# A minibinder against a Micromonospora aminoglycoside phosphotransferase

The target was a Micromonospora protein annotated as an aminoglycoside phosphotransferase, possibly a single domain of it. Its site was a largely helical surface of aromatic and polar side chains, bordered by loops carrying aspartates.

Target sequence: MASRHWDLGVEGNLVWRYFPEGRETIARLVADSFEYGTDDDLPPQVLDQFEYYTHVVGPLVYDHLGSRPLDPDLLRRFCAFCRELLAHADAHPGPVAWEIEYHLQMYALYDLDAPKVTEALRAADPELVRIIDQRWPGMAAESTE

Starting binder, 63 residues: MSIMEEYIEVLDEILETMNLTRKQRKQVKIIRRFIEKLKDKPESHESLKKHFKHLVDSILASQ

Backbone model:
Amino acid sequence: MASRHWDLGVEGNLVWRYFPEGRETIARLVADSFEYGTDDDLPPQVLDQFEYYTHVVGPLVYDHLGSRPLDPDLLRRFCAFCRELLAHADAHPGPVAWEIEYHLQMYALYDLDAPKVTEALRAADPELVRIIDQRWPGMAAESTE
Amino acid sequence: MSIMEEYIEVLDEILETMNLTRKQRKQVKIIRRFIEKLKDKPESHESLKKHFKHLVDSILASQ
Repeated sequence: MASRHWDLGVEGNLVWRYFPEGRETIARLVADSFEYGTDDDLPPQVLDQFEYYTHVVGPLVYDHLGSRPLDPDLLRRFCAFCRELLAHADAHPGPVAWEIEYHLQMYALYDLDAPKVTEALRAADPELVRIIDQRWPGMAAESTE
Repeated sequence: MSIMEEYIEVLDEILETMNLTRKQRKQVKIIRRFIEKLKDKPESHESLKKHFKHLVDSILASQ
């Protein structure tokens, strides 16, 4: 598969890197946006960043987290994706960071209060769950242990 | 009362009076917290307005 060299935005670039299963979907969405785009001064980003979550991360990862058996590679990649986005937000405070935090809560982590989802993430990356608890109290379900 | 505080009051009324799905209830709580965090930063207000409208329109369309 040919590598994409477009700047998809901070979040889109990370979705492309961590979830190659979604690259064809991203390419189609990008192609469709050009067909309907009419603004010649559009920024390098071709899609609203939330679209990478709703079209790729959600369908690929979110439906998986409540199921068994878990795919440890998919979980590892999802946790690394989240950590890299949070690290970027911490290193670059401001409006982009605020959007990253909003998108993670709204589109990637919103069902973390379900015990099966929290169990999956805590087993895969307990430090990530600790970070989420500190940053957004009440997002993650309590440990039963 | 500021416009951001008015948005919070609307979100609180939605939580109190509407039949929301579990996902919608969580989404309203997330955006409410986000607005509370950023309401005193004027540079955030355009973004907060867009997120508020997007979520509220989605909830109303589902009714």

The binder had three helices. Helix 2 ran along the target from Asp111 and Asp113, past Met106, Gln105 and Tyr102, to Trp98, where helix 3 also made contact. Each variant was compared with the baseline, the best design up to that point. All structures and binding effects here came from computation, not experiment.

## Around the target's Trp98, Tyr102 and Asp48

The first variant changed isoleucine 31 to valine, leucine 38 to tyrosine, lysine 41 to leucine and glutamate 43 to valine. Ile31 had rested on the target's Tyr102, and the other three on Trp98. Predicted affinity fell sharply. No reliable bound arrangement emerged, and the loss could not be assigned to any one edit.

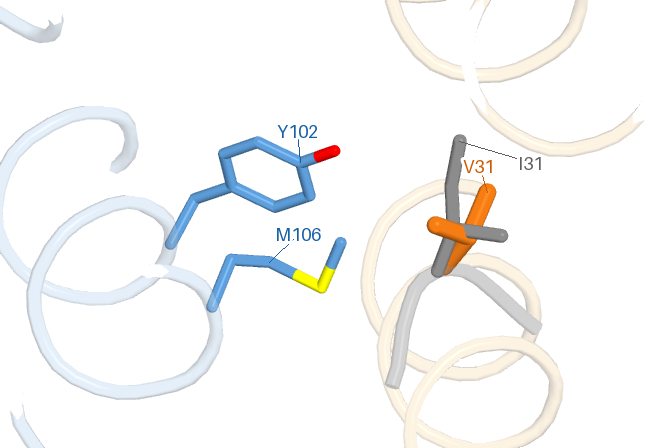
Isoleucine 31 to valine, with the old side chain in gray, the new one in orange and the target's Tyr102 and Met106 in blue. The close-ups each come from a single predicted structure, whose polar contacts are dashed; the description keeps to bonds found in a majority of the models.

Serine 44 to asparagine altered a helix 3 residue that lay against the target's Trp98. The edit was predicted to improve binding and entered the baseline. Asn44 kept the packing and added a hydrogen bond to Trp98, probably because its amide reached farther than the serine hydroxyl. The binder's Phe34, His54 and Leu55 also gained contacts, while Lys37, Lys41 and Glu43 lost theirs.

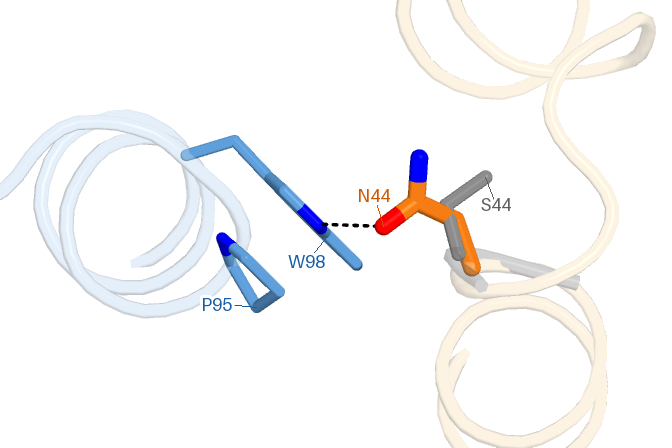
Serine 44 to asparagine, beside the target's Pro95 and Trp98.

Farther along helix 3, lysine 50 to serine replaced a side chain that leaned on the target's Asp48 and formed a salt bridge with it. Predicted affinity fell. Short and uncharged, Ser50 made no lasting contact with the target, so the missing charge pair was the likely cost.

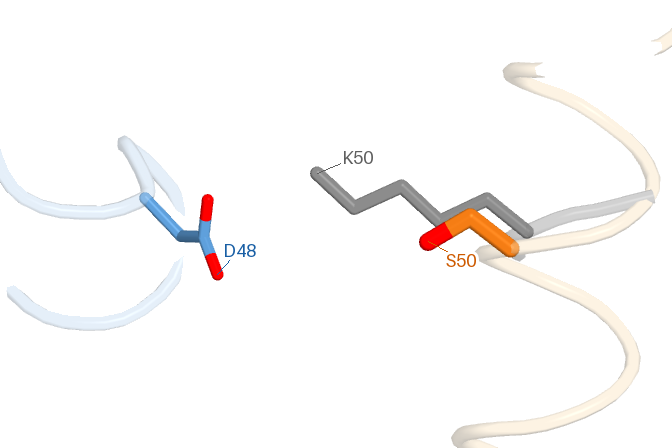
Lysine 50 to serine, with the target's Asp48.

Leucine 38 to valine shortened a helix 2 residue that sat against the target's Trp98. This was predicted to impair binding severely. Val38 only grazed the ring, and the binder's His51 lost its packing against Glu99. Valine was probably too short to cover the tryptophan well.

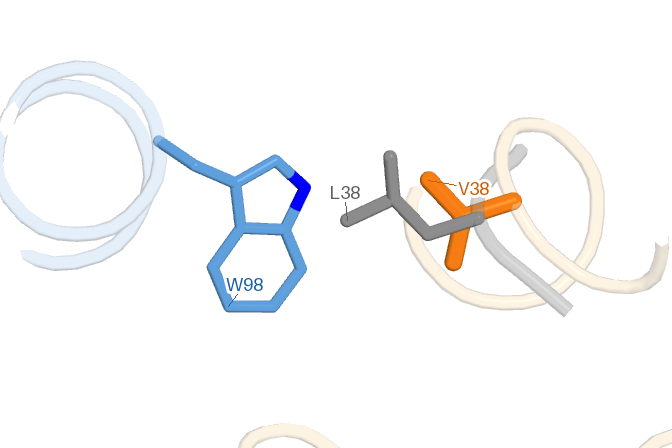
Leucine 38 to valine, next to the target's Trp98.

Isoleucine 31 to leucine moved a branch point in the helix 2 side chain touching the target's Tyr102. Predicted affinity rose, and the edit was carried forward. Leu31 met the same tyrosine, so the contacts did not explain the gain. A closer fit or leucine's greater preference for helices may have contributed.

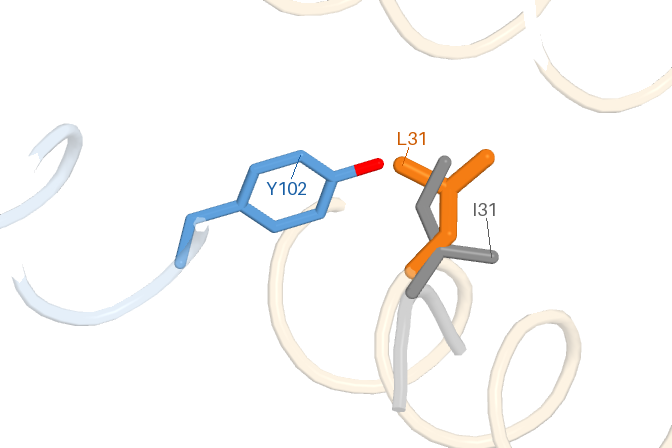
Isoleucine 31 to leucine, against the target's Tyr102.

## Helix 1 and the start of helix 3

Tyrosine 7 to leucine changed a helix 1 residue with no stable contact to the target. The variant was predicted to impair binding. Leu7 made no such contact either, leaving the result unexplained at the interface, although the tyrosine may have supported the binder's own fold.

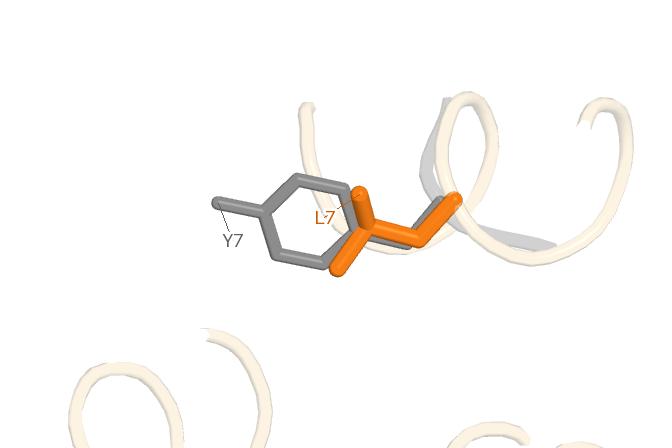
Tyrosine 7 to leucine, with no target residue near enough to be drawn.

Asparagine 44 to phenylalanine put a ring where an amide had packed against and hydrogen-bonded to the target's Trp98. Predicted affinity dropped steeply. Phe44 touched both Pro95 and Trp98 but could not form the hydrogen bond, which suggested that extra nonpolar surface was a poor substitute.

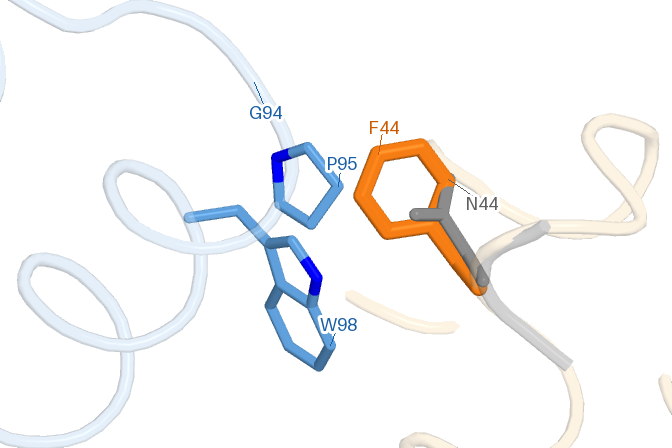
Asparagine 44 to phenylalanine, near the target's Gly94, Pro95 and Trp98.

## Helix 2 along the target's Gln105 and Met106

Glutamine 27 to glutamate edited a residue that lay on the target's Met106 and hydrogen-bonded to its backbone. A large fall in predicted affinity followed. Glu27 kept the packing but lost the bond, and the binder's Leu55 came off Met106. Unlike an amide, a carboxylate cannot donate a hydrogen bond to a backbone carbonyl, which probably mattered here.

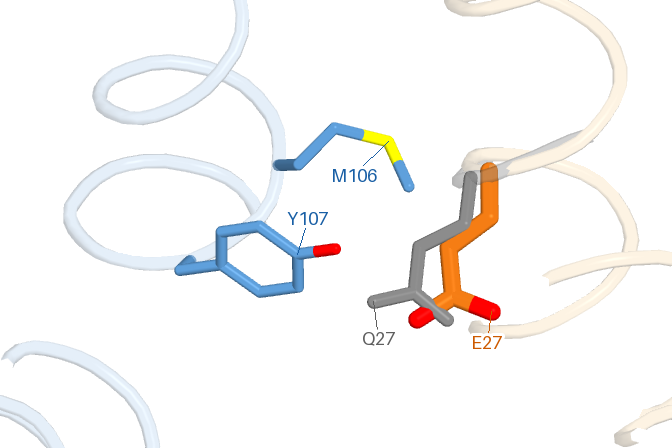
Glutamine 27 to glutamate, with the target's Met106 and Tyr107.

Arginine 33 to aspartate reversed the charge of a residue hydrogen-bonded to the target's Gln105. It was predicted to impair binding greatly. Asp33 had no persistent target contact, and the binder also lost the hydrogen bonds from Gln27 and Asn44 and the packing of Phe34 on Gln105. Aspartate was probably too short, and its charge unsuited to an acidic site.

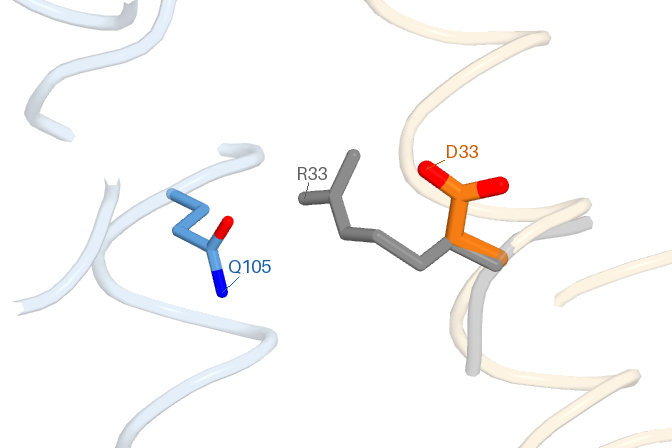
Arginine 33 to aspartate, opposite the target's Gln105.

One variant combined leucine 31 to isoleucine, arginine 33 to methionine, leucine 38 to valine and lysine 50 to arginine. The old residues had contacted the target's Tyr102, Gln105, Trp98 and Asp48, respectively. Predicted affinity fell far below the baseline. Ile31 and Val38 kept their partners and Arg50 formed salt bridges with Asp48 and Glu99, but Met33 only brushed Gln105, and the binder's Gln27 and Asn44 lost their hydrogen bonds. Ile31 and Val38 had each been less favorable than leucine before, though no single cause was isolated here.

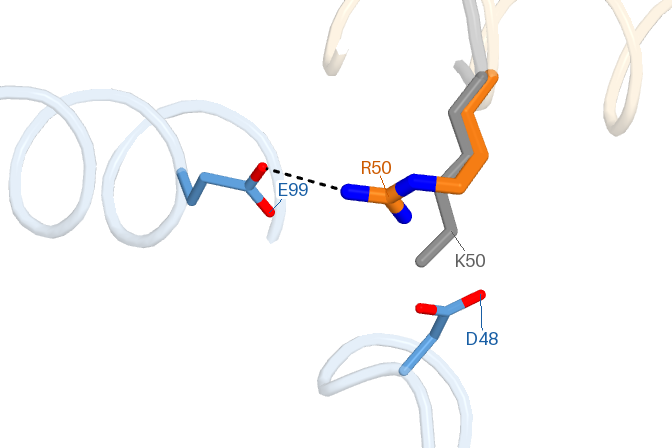
Lysine 50 to arginine, with the target's Asp48 and Glu99.

Phenylalanine 34 to methionine removed a ring nestled among the target's Trp98, Glu101, Tyr102 and Gln105. The edit was predicted to impair binding heavily. Met34 reached only Trp98 and Tyr102, while the binder's Asn44 lost its hydrogen bond and Leu55 left Met106. A narrow, flexible chain apparently could not fill this space as a flat ring did.

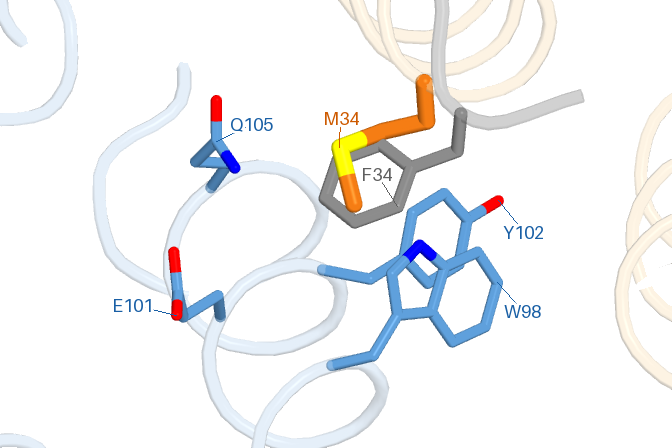
Phenylalanine 34 to methionine, among the target's Trp98, Glu101, Tyr102 and Gln105.

Isoleucine 30 to leucine reshaped a side chain wedged against the target's Tyr102, Gln105 and Met106. Predicted affinity fell substantially. Leu30 no longer met Tyr102, the binder's Gln27 and Arg33 lost their hydrogen bonds, and Leu55 lost Met106. The same swap had helped at position 31, so isoleucine's particular shape seemed to matter at 30.

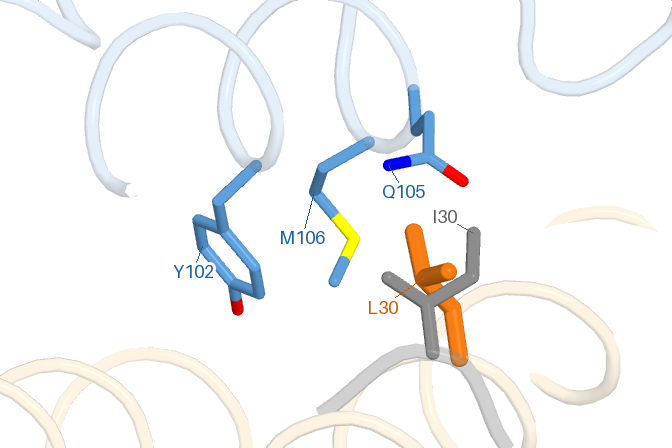
Isoleucine 30 to leucine, with the target's Tyr102, Gln105 and Met106.

Phenylalanine 34 to tryptophan enlarged the ring that contacted the target's Trp98, Glu101, Tyr102 and Gln105. Predicted affinity was essentially unchanged, and the baseline kept phenylalanine. Trp34 preserved that packing and hydrogen-bonded to Gln105, but the binder's Arg33 lost its own bond to that residue. One bond may simply have replaced the other.

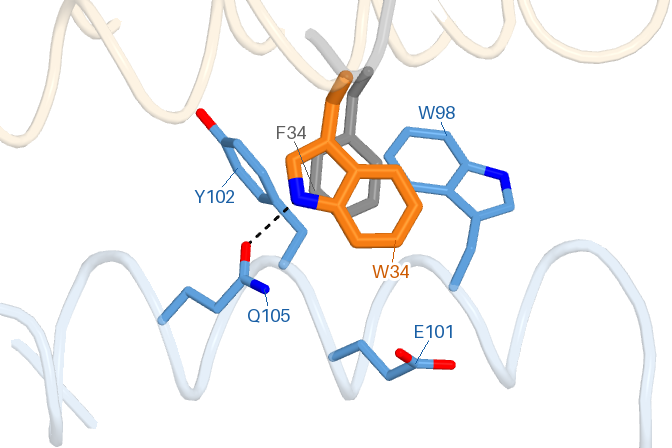
Phenylalanine 34 to tryptophan, among the target's Trp98, Glu101, Tyr102 and Gln105.

## Helix 3, the acidic border and the aromatic patch

Asparagine 44 to leucine exchanged the hydrogen-bonding partner of the target's Trp98 for a nonpolar residue of similar size. It was predicted to impair binding strongly. Leu44 lay against Pro95 and Trp98 without the bond, and the binder's Ser47 and Leu48 lost their packing on Trp98. Together with the phenylalanine result, this pointed to a need for the polar amide.

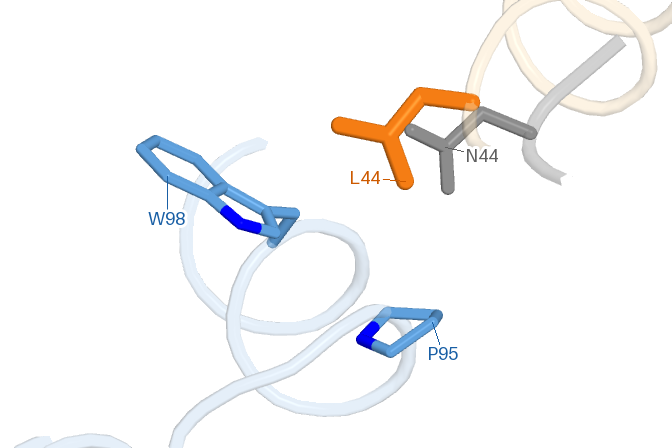
Asparagine 44 to leucine, beside the target's Pro95 and Trp98.

Another variant joined lysine 41 to glutamate, lysine 49 to glutamate, histidine 51 to lysine and leucine 60 to glutamate. Only His51 had steadily engaged the target, touching Trp98 and Tyr102 and hydrogen-bonding to Glu99. Predicted affinity rose, and all four edits passed into the baseline. Lys51 lay along Trp98, Glu99 and Tyr102 and formed a salt bridge with Glu99, while the new glutamates stayed clear of the target. That bridge was a plausible contributor, but no edit was tested alone.

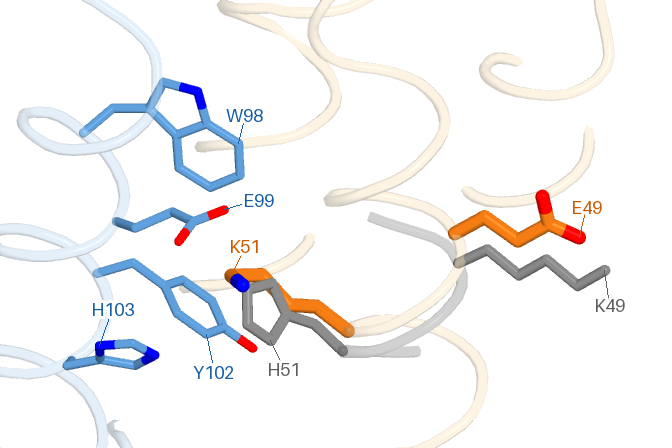
Histidine 51 to lysine and lysine 49 to glutamate, with the target's Trp98, Glu99, Tyr102 and His103.

On helix 2, lysine 26 to glutamate replaced a residue that formed salt bridges with the target's Asp111 and Asp113 and hydrogen-bonded to the Tyr110 backbone. The reversal was predicted to impair binding. Glu26 lost these interactions and placed a negative charge near Asp113, which probably repelled it.

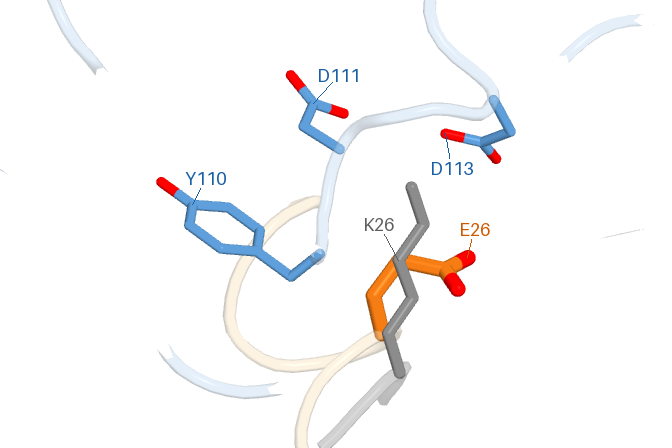
Lysine 26 to glutamate, near the target's Tyr110, Asp111 and Asp113.

Lysine 26 to aspartate was then combined with leucine 31 to phenylalanine, phenylalanine 34 to leucine and serine 47 to valine. On the target, Lys26 had held the acidic loop, Leu31 had touched Tyr102, Phe34 had sat between Trp98 and Gln105, and Ser47 had touched Trp98 and hydrogen-bonded to Glu99. Predicted affinity plunged. The complex could not be modelled with confidence. An acid at 26 and loss of the ring at 34 echoed earlier setbacks, but the edits' separate effects remained unknown.

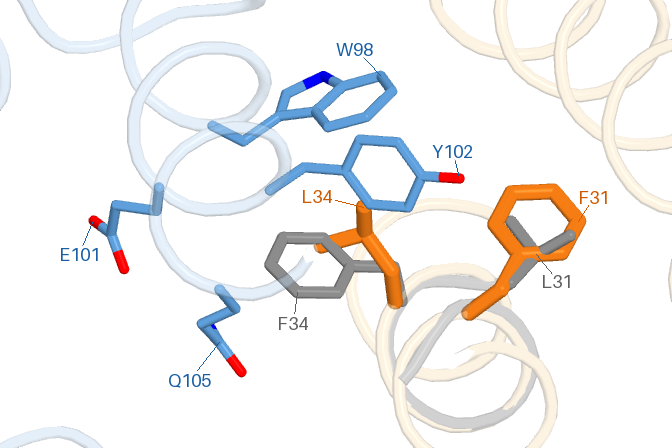
Phenylalanine 34 to leucine and leucine 31 to phenylalanine, overlaid on the baseline's pose with the target's Trp98, Glu101, Tyr102 and Gln105.

Leucine 38 to tyrosine, this time alone, enlarged a residue resting on the target's Trp98. Predicted affinity fell by a wide margin. Tyr38 still touched Trp98, but the binder's Ile30, Phe34 and Lys51 lost packing on Tyr102, Glu101 and Glu99, respectively, and Ile30 picked up Tyr110. The bulk may have shifted the binder. Since valine had also fared badly, this position seemed to need leucine's intermediate size.

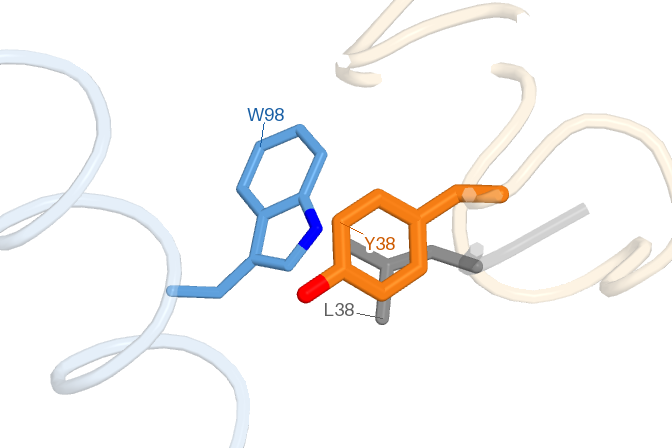
Leucine 38 to tyrosine, next to the target's Trp98.

Leucine 55 to valine shortened a helix 3 residue lying against the target's Met106. Predicted affinity held about level, and leucine was retained. Val55 only skimmed Tyr102 and Met106, suggesting that close packing here contributed little.

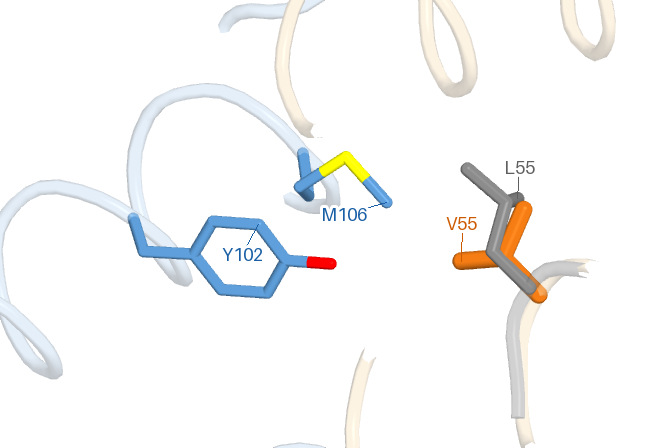
Leucine 55 to valine, with the target's Tyr102 and Met106.

## The interface as a whole

The best design carried Leu31, Glu41, Asn44, Glu49, Lys51 and Glu60. Its interface was modelled with confidence, and its predicted affinity was far above that of the starting binder.

Final binder: MSIMEEYIEVLDEILETMNLTRKQRKQVKILRRFIEKLKDEPENHESLEKKFKHLVDSIEASQ

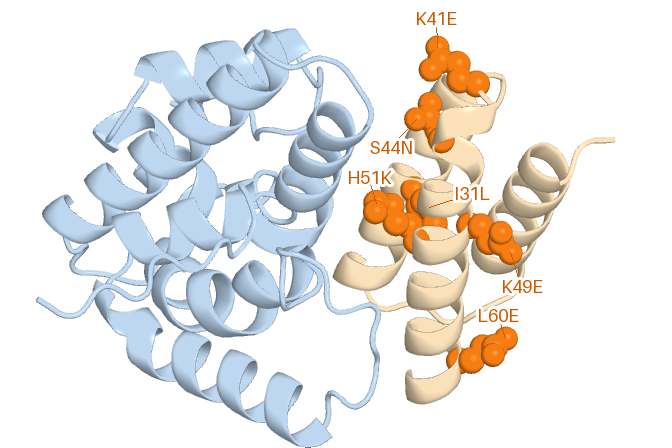
The final complex, with the target in pale blue, the binder in pale orange and side chains that differ from the start as orange spheres.

The predictions favored closely fitted nonpolar residues on helix 2, facing the target's Trp98, Tyr102 and Met106: isoleucine at 30, leucine at 31 and 38, and phenylalanine or tryptophan at 34. Around these, they favored hydrogen bonds from the binder's Gln27 to the Met106 backbone, Arg33 to Gln105 and Asn44 to Trp98. Positive charge suited the target's acidic border, with Lys26 facing Asp111 and Asp113, Lys50 facing Asp48 and, less certainly, Lys51 facing Glu99.

The predictions argued against acids at binder positions 26, 27 and 33, large nonpolar residues at 44, leucine at 30, methionine at 34, and either valine or tyrosine at 38. Position 55 tolerated a smaller side chain, whereas Tyr7 was best kept even though it lay outside the interface.